A nanobody against ribosome-binding factor A

The nanobody covers a surface of ribosome-binding factor A from Pseudomonadota that spans a helix near the N-terminus, part of a β-sheet and a long C-terminal helix. No experimental measurements are used: structures and binding effects are all computational predictions.

Target: MPREFSRALRVGEQIHRELAVLIRTELKDPGVGMITLGDVEVSRDLAYARVYFTVLGDDAARTASESALRRASGFLRRELGRRMRLRIVPELRFVYDDSQAHGDRLDALIAKALRQDRERHSED

Starting nanobody: EVQLVESGGGQVETGGSLRLSCQASGSILGFTYIAWFRQRPGKEREFVATIHIRSGRLTYGSSVKGRFTISRDNAKSTVYLQMNSLKPEDTAVYYCYADYFDDSSWGQGTQVTVSS

Structure prediction before any mutation:
Amino acid sequence: MPREFSRALRVGEQIHRELAVLIRTELKDPGVGMITLGDVEVSRDLAYARVYFTVLGDDAARTASESALRRASGFLRRELGRRMRLRIVPELRFVYDDSQAHGDRLDALIAKALRQDRERHSED
Amino acid sequence: EVQLVESGGGQVETGGSLRLSCQASGSILGFTYIAWFRQRPGKEREFVATIHIRSGRLTYGSSVKGRFTISRDNAKSTVYLQMNSLKPEDTAVYYCYADYFDDSSWGQGTQVTVSS
């Protein structure tokens, strides 16, 4: 059924598709490098989107790409709004996604699930 | 809210196999993780296995690594848990859990009983 959660999932999927195209075709900043987009996670209220990425190369390539994406975030957000015809476009926050970040996300998943379960069944 | 329905539980002898299914009410491609947890008698729920949807990265709890395999079928909006070499200590209610950024959903669970 349509709800904020289902809409956020659909919007995230759409942002992933559109943003990959925009970065490849419209972003001319030489610092952008060889970026691969990972997950796009959109908050339930659609206020912001966390966009994970990796980049081919060393720490300098990562830093350059991160800076280029940050500089372009306003342009990319505007273009997403036009292409997706959204009234409210999430603010884009780019996050570099390495093996440590994957581990941290998994730990957060486990902690969140267990906390939620304890809260439902707490007798303390 | 996304609905998750587990199935495939039942009774099996030690050493046997079962395959659990978790069917989502919509596409699974938008989730960050889909995971299996279990609750053994008298214990808190514990992590069993997960798949990171976009990357396909799999992670297993130490007690099931090598015996359990998580997989998916995107067309059927389903995630599977293949459980091999089952032991009495695997007896539990198995729950599917879908995780997203600032939200999550639990299934109702399916009972697995492993007899000696």

Residues are numbered sequentially along each chain, without an antibody numbering scheme. Every mutation is in the nanobody and is made on the running best, initially the starting design.

1. Q: Phe101 in CDR3 lies against the target's Glu41, Val42, Ser43, Tyr48 and Arg50. Can Phe101Tyr be regarded as beneficial for engaging the target? A: Yes, it is predicted to be beneficial, and it becomes the running best. Tyrosine keeps these neighbours except Tyr48, and its backbone hydrogen-bonds to target Lys112. A hydroxyl-bearing ring may suit this largely polar patch.

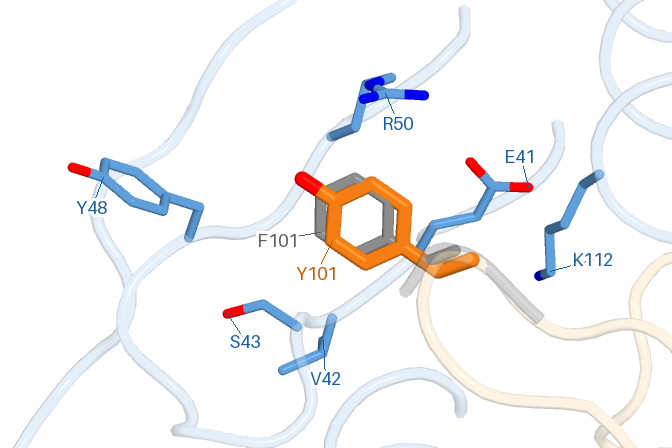
Phe101Tyr beside target Glu41, Tyr48 and Arg50, with the old side chain gray, the new one orange and target residues blue. Dashes in these pictures mark polar contacts in a single prediction; the description keeps to bonds found in a majority of the models.

2. Q: In CDR3, Tyr97 contacts target Leu109 and Ala113, while Asp103 forms a salt bridge with target Arg44. Is Tyr97Val with Asp103Tyr expected to enhance or reduce affinity? A: Neither is expected, so the running best stays. Val97 only grazes Leu109, while Tyr103 rests against target Phe5 and Arg44. A loss and a gain may be cancelling.

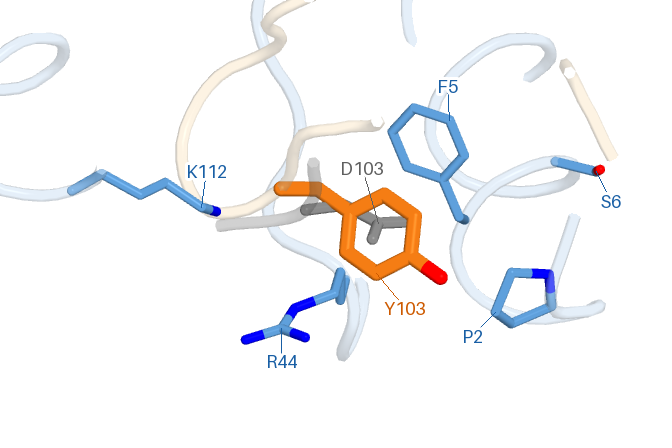
Asp103Tyr near target Phe5 and Arg44.

3. Q: Tyr100 in CDR3 touches target Ala8, Leu9, Glu41 and Val42, hydrogen-bonding to the backbones of Ala8 and Val42. With Tyr100Ile, is binding tightened or loosened? A: Loosened, by the look of the model. Isoleucine retains only Leu9, and the nanobody's Thr32 loses its hydrogen bond to Glu41. A purely hydrocarbon side chain probably serves this partly polar site poorly.

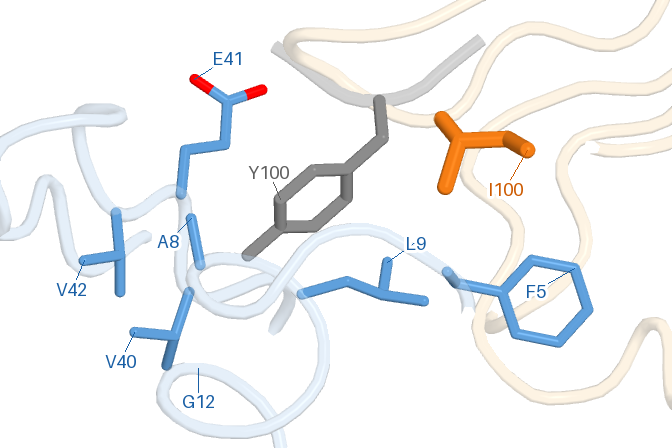
Tyr100Ile among target Ala8, Leu9, Glu41 and Val42.

4. Q: Tyr33 in CDR1 rests on target Leu109. Does the Tyr33Leu variant enhance binding? A: No, predicted binding falls sharply. The model cannot place this mutant reliably, so there are no new contacts to read. Perhaps this stretch of helix needs a broad aromatic face.

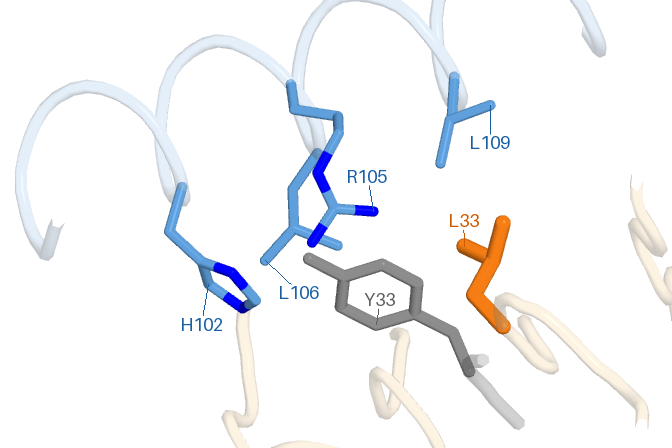
Tyr33Leu near target Arg105, Leu106 and Leu109.

5. Q: Tyr100 links the target's first helix to its sheet, and Tyr101 lies along target Glu41 to Ser43 and Arg50. Can Tyr100Ile with Tyr101Gln be regarded as beneficial? A: No, it is predicted to be strongly detrimental. Ile100 touches only target Phe5, while Gln101 shifts toward target Leu9 and bonds to the Val42 backbone. The pair fares worse than Tyr100Ile alone, suggesting that losing the second ring adds to the damage.

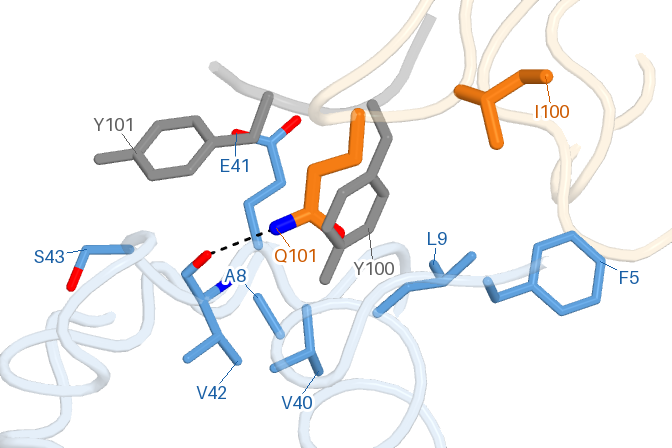
Tyr100Ile and Tyr101Gln near target Phe5, Leu9 and Val42.

6. Q: Gly30 in CDR1 just brushes target Leu9 and Glu13, and Ser104 in CDR3 hydrogen-bonds to target Gln116. Is Gly30Arg with Ser104Leu expected to enhance or reduce affinity? A: It is expected to reduce it greatly. Arg30 gains no firm contact, and Leu104 touches Gln116 without the bond. The nanobody's Thr32 and Tyr100 also lose hydrogen bonds, hinting at shifted loops, but neither mutation can be singled out.

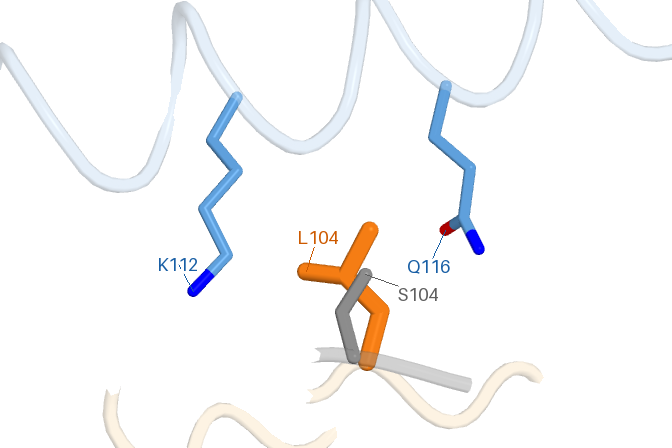
Ser104Leu beside target Lys112 and Gln116.

7. Q: Thr50 in CDR2 touches target Leu109. With Thr50Leu, is binding tightened or loosened? A: Loosened, according to the prediction. Leucine reaches both Leu106 and Leu109 of the target, a seemingly good hydrophobic match, so the contacts do not explain the result.

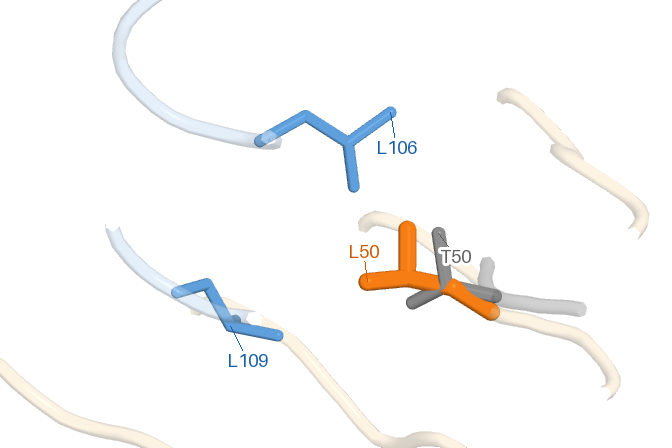
Thr50Leu beside target Leu106 and Leu109.

8. Q: Tyr97 covers target Leu109 and Ala113, and Ser104 bonds to target Gln116. Does the variant with Tyr97Phe and Ser104Arg enhance binding? A: No, it reduces computed binding. Phe97 keeps the same partners, but Arg104 gives up the hydrogen bond and sits against target Lys112. Repulsion between positive charges is plausible, though neither mutation is tested alone.

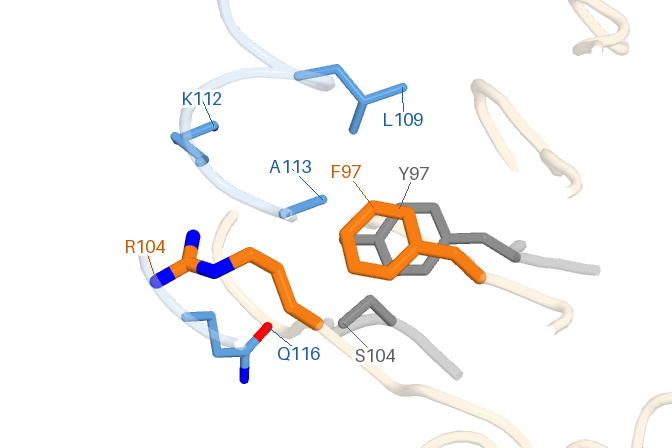
Tyr97Phe and Ser104Arg near target Leu109, Lys112, Ala113 and Gln116.

9. Q: Tyr100 hydrogen-bonds to the target backbone at Ala8 and Val42. Can Tyr100Leu be regarded as beneficial? A: No, the model finds it detrimental. Leucine contacts target Phe5 and Leu9 but leaves the sheet, and the nanobody's Thr32 again loses its bond to target Glu41. As with isoleucine, hydrophobic contact alone seems insufficient.

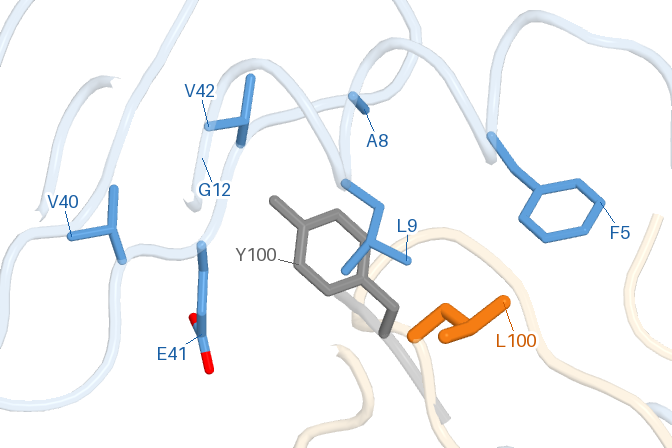
Tyr100Leu among target Phe5, Ala8, Leu9 and Val42.

10. Q: Tyr101 contacts target Glu41, Val42, Ser43 and Arg50, and its backbone bonds to target Lys112. Is Tyr101Leu expected to enhance or reduce affinity? A: It is expected to reduce it. Leucine stays on the strand and touches target Tyr48, but loses Arg50 and Lys112. A flat ring probably covers this surface better than a branched chain.

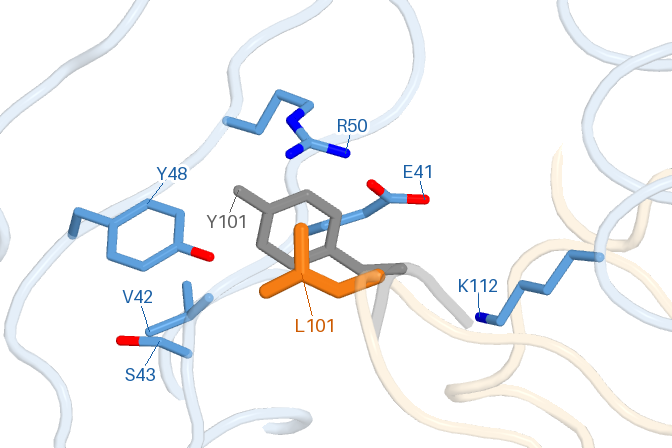
Tyr101Leu near target Glu41, Tyr48, Arg50 and Lys112.

11. Q: Arg57 in CDR2 hydrogen-bonds to target His102, while Asp103 pairs with target Arg44 and bonds through its backbone to target Lys112. With Arg57Ile and Asp103Phe, is binding tightened or loosened? A: Tightened, by the look of the model, and both mutations enter the running best. Ile57 makes no lasting contact, whereas Phe103 nestles against target Glu4, Phe5, Ala8 and Arg44. That packing may outweigh the lost polar bonds, but the credit cannot be divided between the mutations.

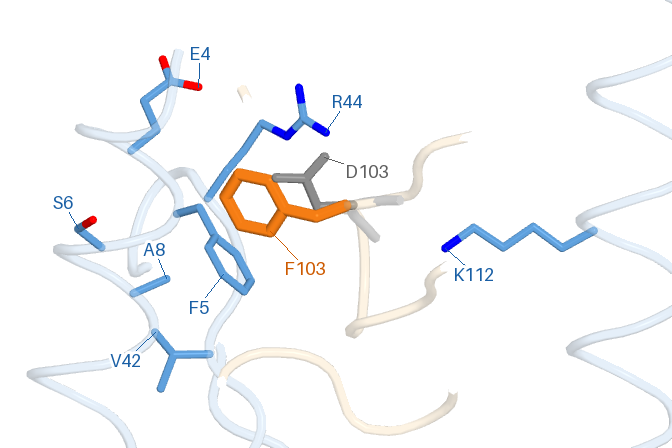
Asp103Phe among target Glu4, Phe5, Ala8 and Arg44.

12. Q: Tyr97 now leans on target Ala113. Does the Tyr97Arg variant enhance binding? A: No, predicted binding drops steeply, and no dependable bound arrangement emerges. A positive charge may be unwelcome on this nonpolar patch, close to target Lys112.

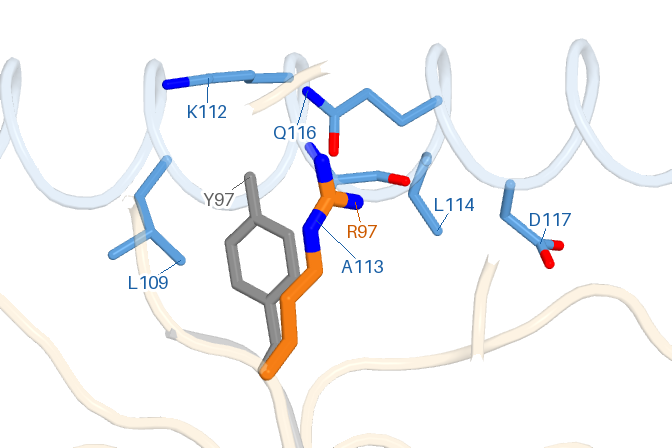
Tyr97Arg laid onto the earlier design's pose, near target Leu109, Lys112 and Ala113.

13. Q: Tyr100 now touches target Phe5 and Glu41 and bonds to the Val42 backbone. Can Tyr100Asn be regarded as beneficial? A: No, it is predicted to be inconsequential, and the running best stays. Asparagine contacts target Leu9 and Glu41, while the backbone of the nanobody's Gly30 gains a hydrogen bond to target Glu13. Such adjustments may compensate, so a ring is apparently not essential here.

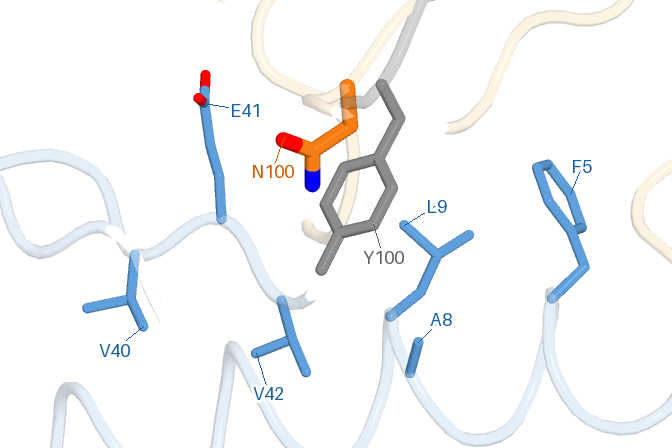
Tyr100Asn near target Phe5, Leu9, Glu41 and Val42.

14. Q: Tyr33 lies against target Arg105 and Leu109. Is Tyr33Trp expected to enhance or reduce affinity? A: It is expected to enhance it, and it joins the running best. Tryptophan keeps both partners and adds target His102 and Leu106. Its larger ring system probably covers more of the helix, consistent with leucine's poor showing here.

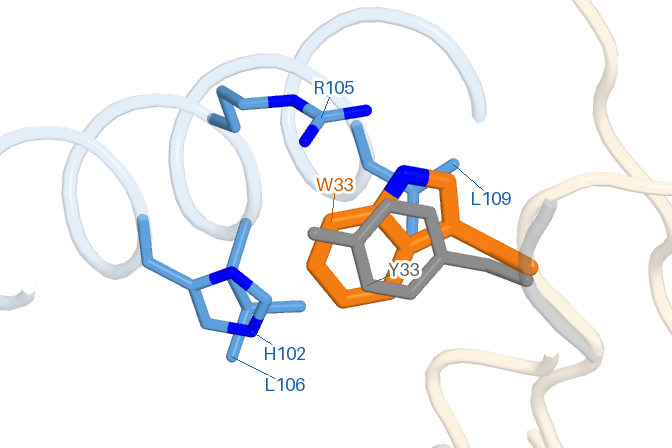
Tyr33Trp against target His102, Arg105, Leu106 and Leu109.

15. Q: Phe31 in CDR1 touches target Phe5, and Tyr97 contacts target Leu109 and Ala113. With Phe31Tyr and Tyr97Ile, is binding tightened or loosened? A: Loosened, the prediction suggests. Tyr31 adds target Leu9, but Ile97 loses Leu109, and the nanobody's Asp102 loses its salt bridge to target Arg44. The cause is unclear, since valine at 97 was tolerated in another pairing.

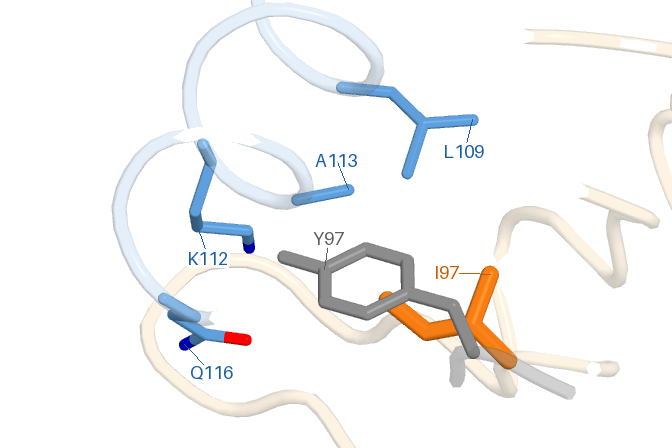
Tyr97Ile near target Leu109 and Ala113.

16. Q: Tyr100 contacts target Phe5, Leu9 and Glu41 and bonds to the Val42 backbone. Does the Tyr100His variant enhance binding? A: No, it reduces modelled binding. Histidine keeps the bond, but both it and the nanobody's Phe31 lose contact with Phe5. Polarity alone seems insufficient, and the contacts do not settle why asparagine was tolerated.

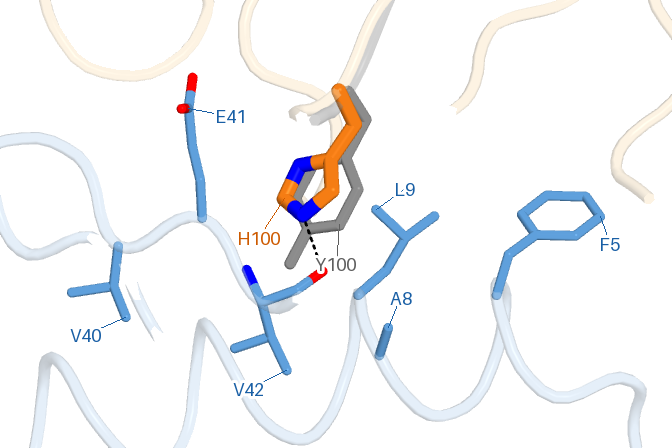
Tyr100His near target Phe5, Leu9, Glu41 and Val42.

The best design overall is mutant 14, carrying Tyr33Trp, Arg57Ile, Phe101Tyr and Asp103Phe. It is predicted to bind far better than the start, with a confidently modelled interface.

Final nanobody: EVQLVESGGGQVETGGSLRLSCQASGSILGFTWIAWFRQRPGKEREFVATIHIRSGILTYGSSVKGRFTISRDNAKSTVYLQMNSLKPEDTAVYYCYADYYDFSSWGQGTQVTVSS

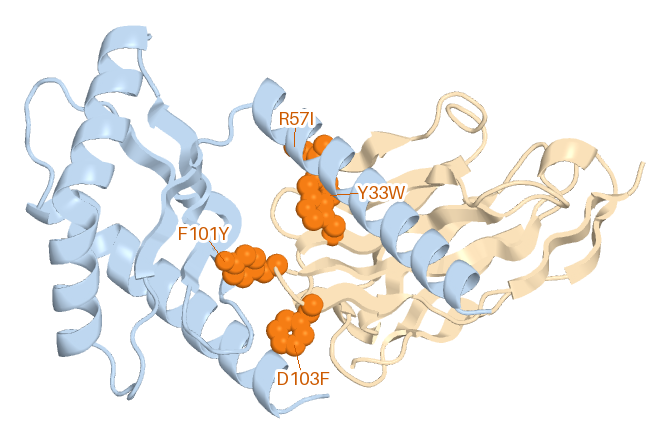
The final complex, with the target pale blue, the nanobody pale orange and side chains that differ from the start as orange spheres.

What does this target want from a binder? The predictions favor aromatic side chains on each part of its surface. On the C-terminal helix, they favor tryptophan at nanobody position 33, spanning target His102 to Leu109, with Tyr97 retained over target Leu109 and Ala113. On the sheet they favor Tyr101, and Tyr100 to link it to the first helix, although asparagine is tolerated at 100. Phe103 beside target Phe5 is favored together with Ile57.

The favored design also keeps polar anchors: nanobody Thr32 to target Glu41, Arg54 to target Asp39, Asp99 to target Lys112, Asp102 to target Arg44, and Ser104 to target Gln116, none of them tested alone. The predictions disfavor leucine at 33, 50, 100 and 101, isoleucine or histidine at 100, and arginine at 97. Bulky replacements for Ser104 also look risky, though they appear only in paired mutations.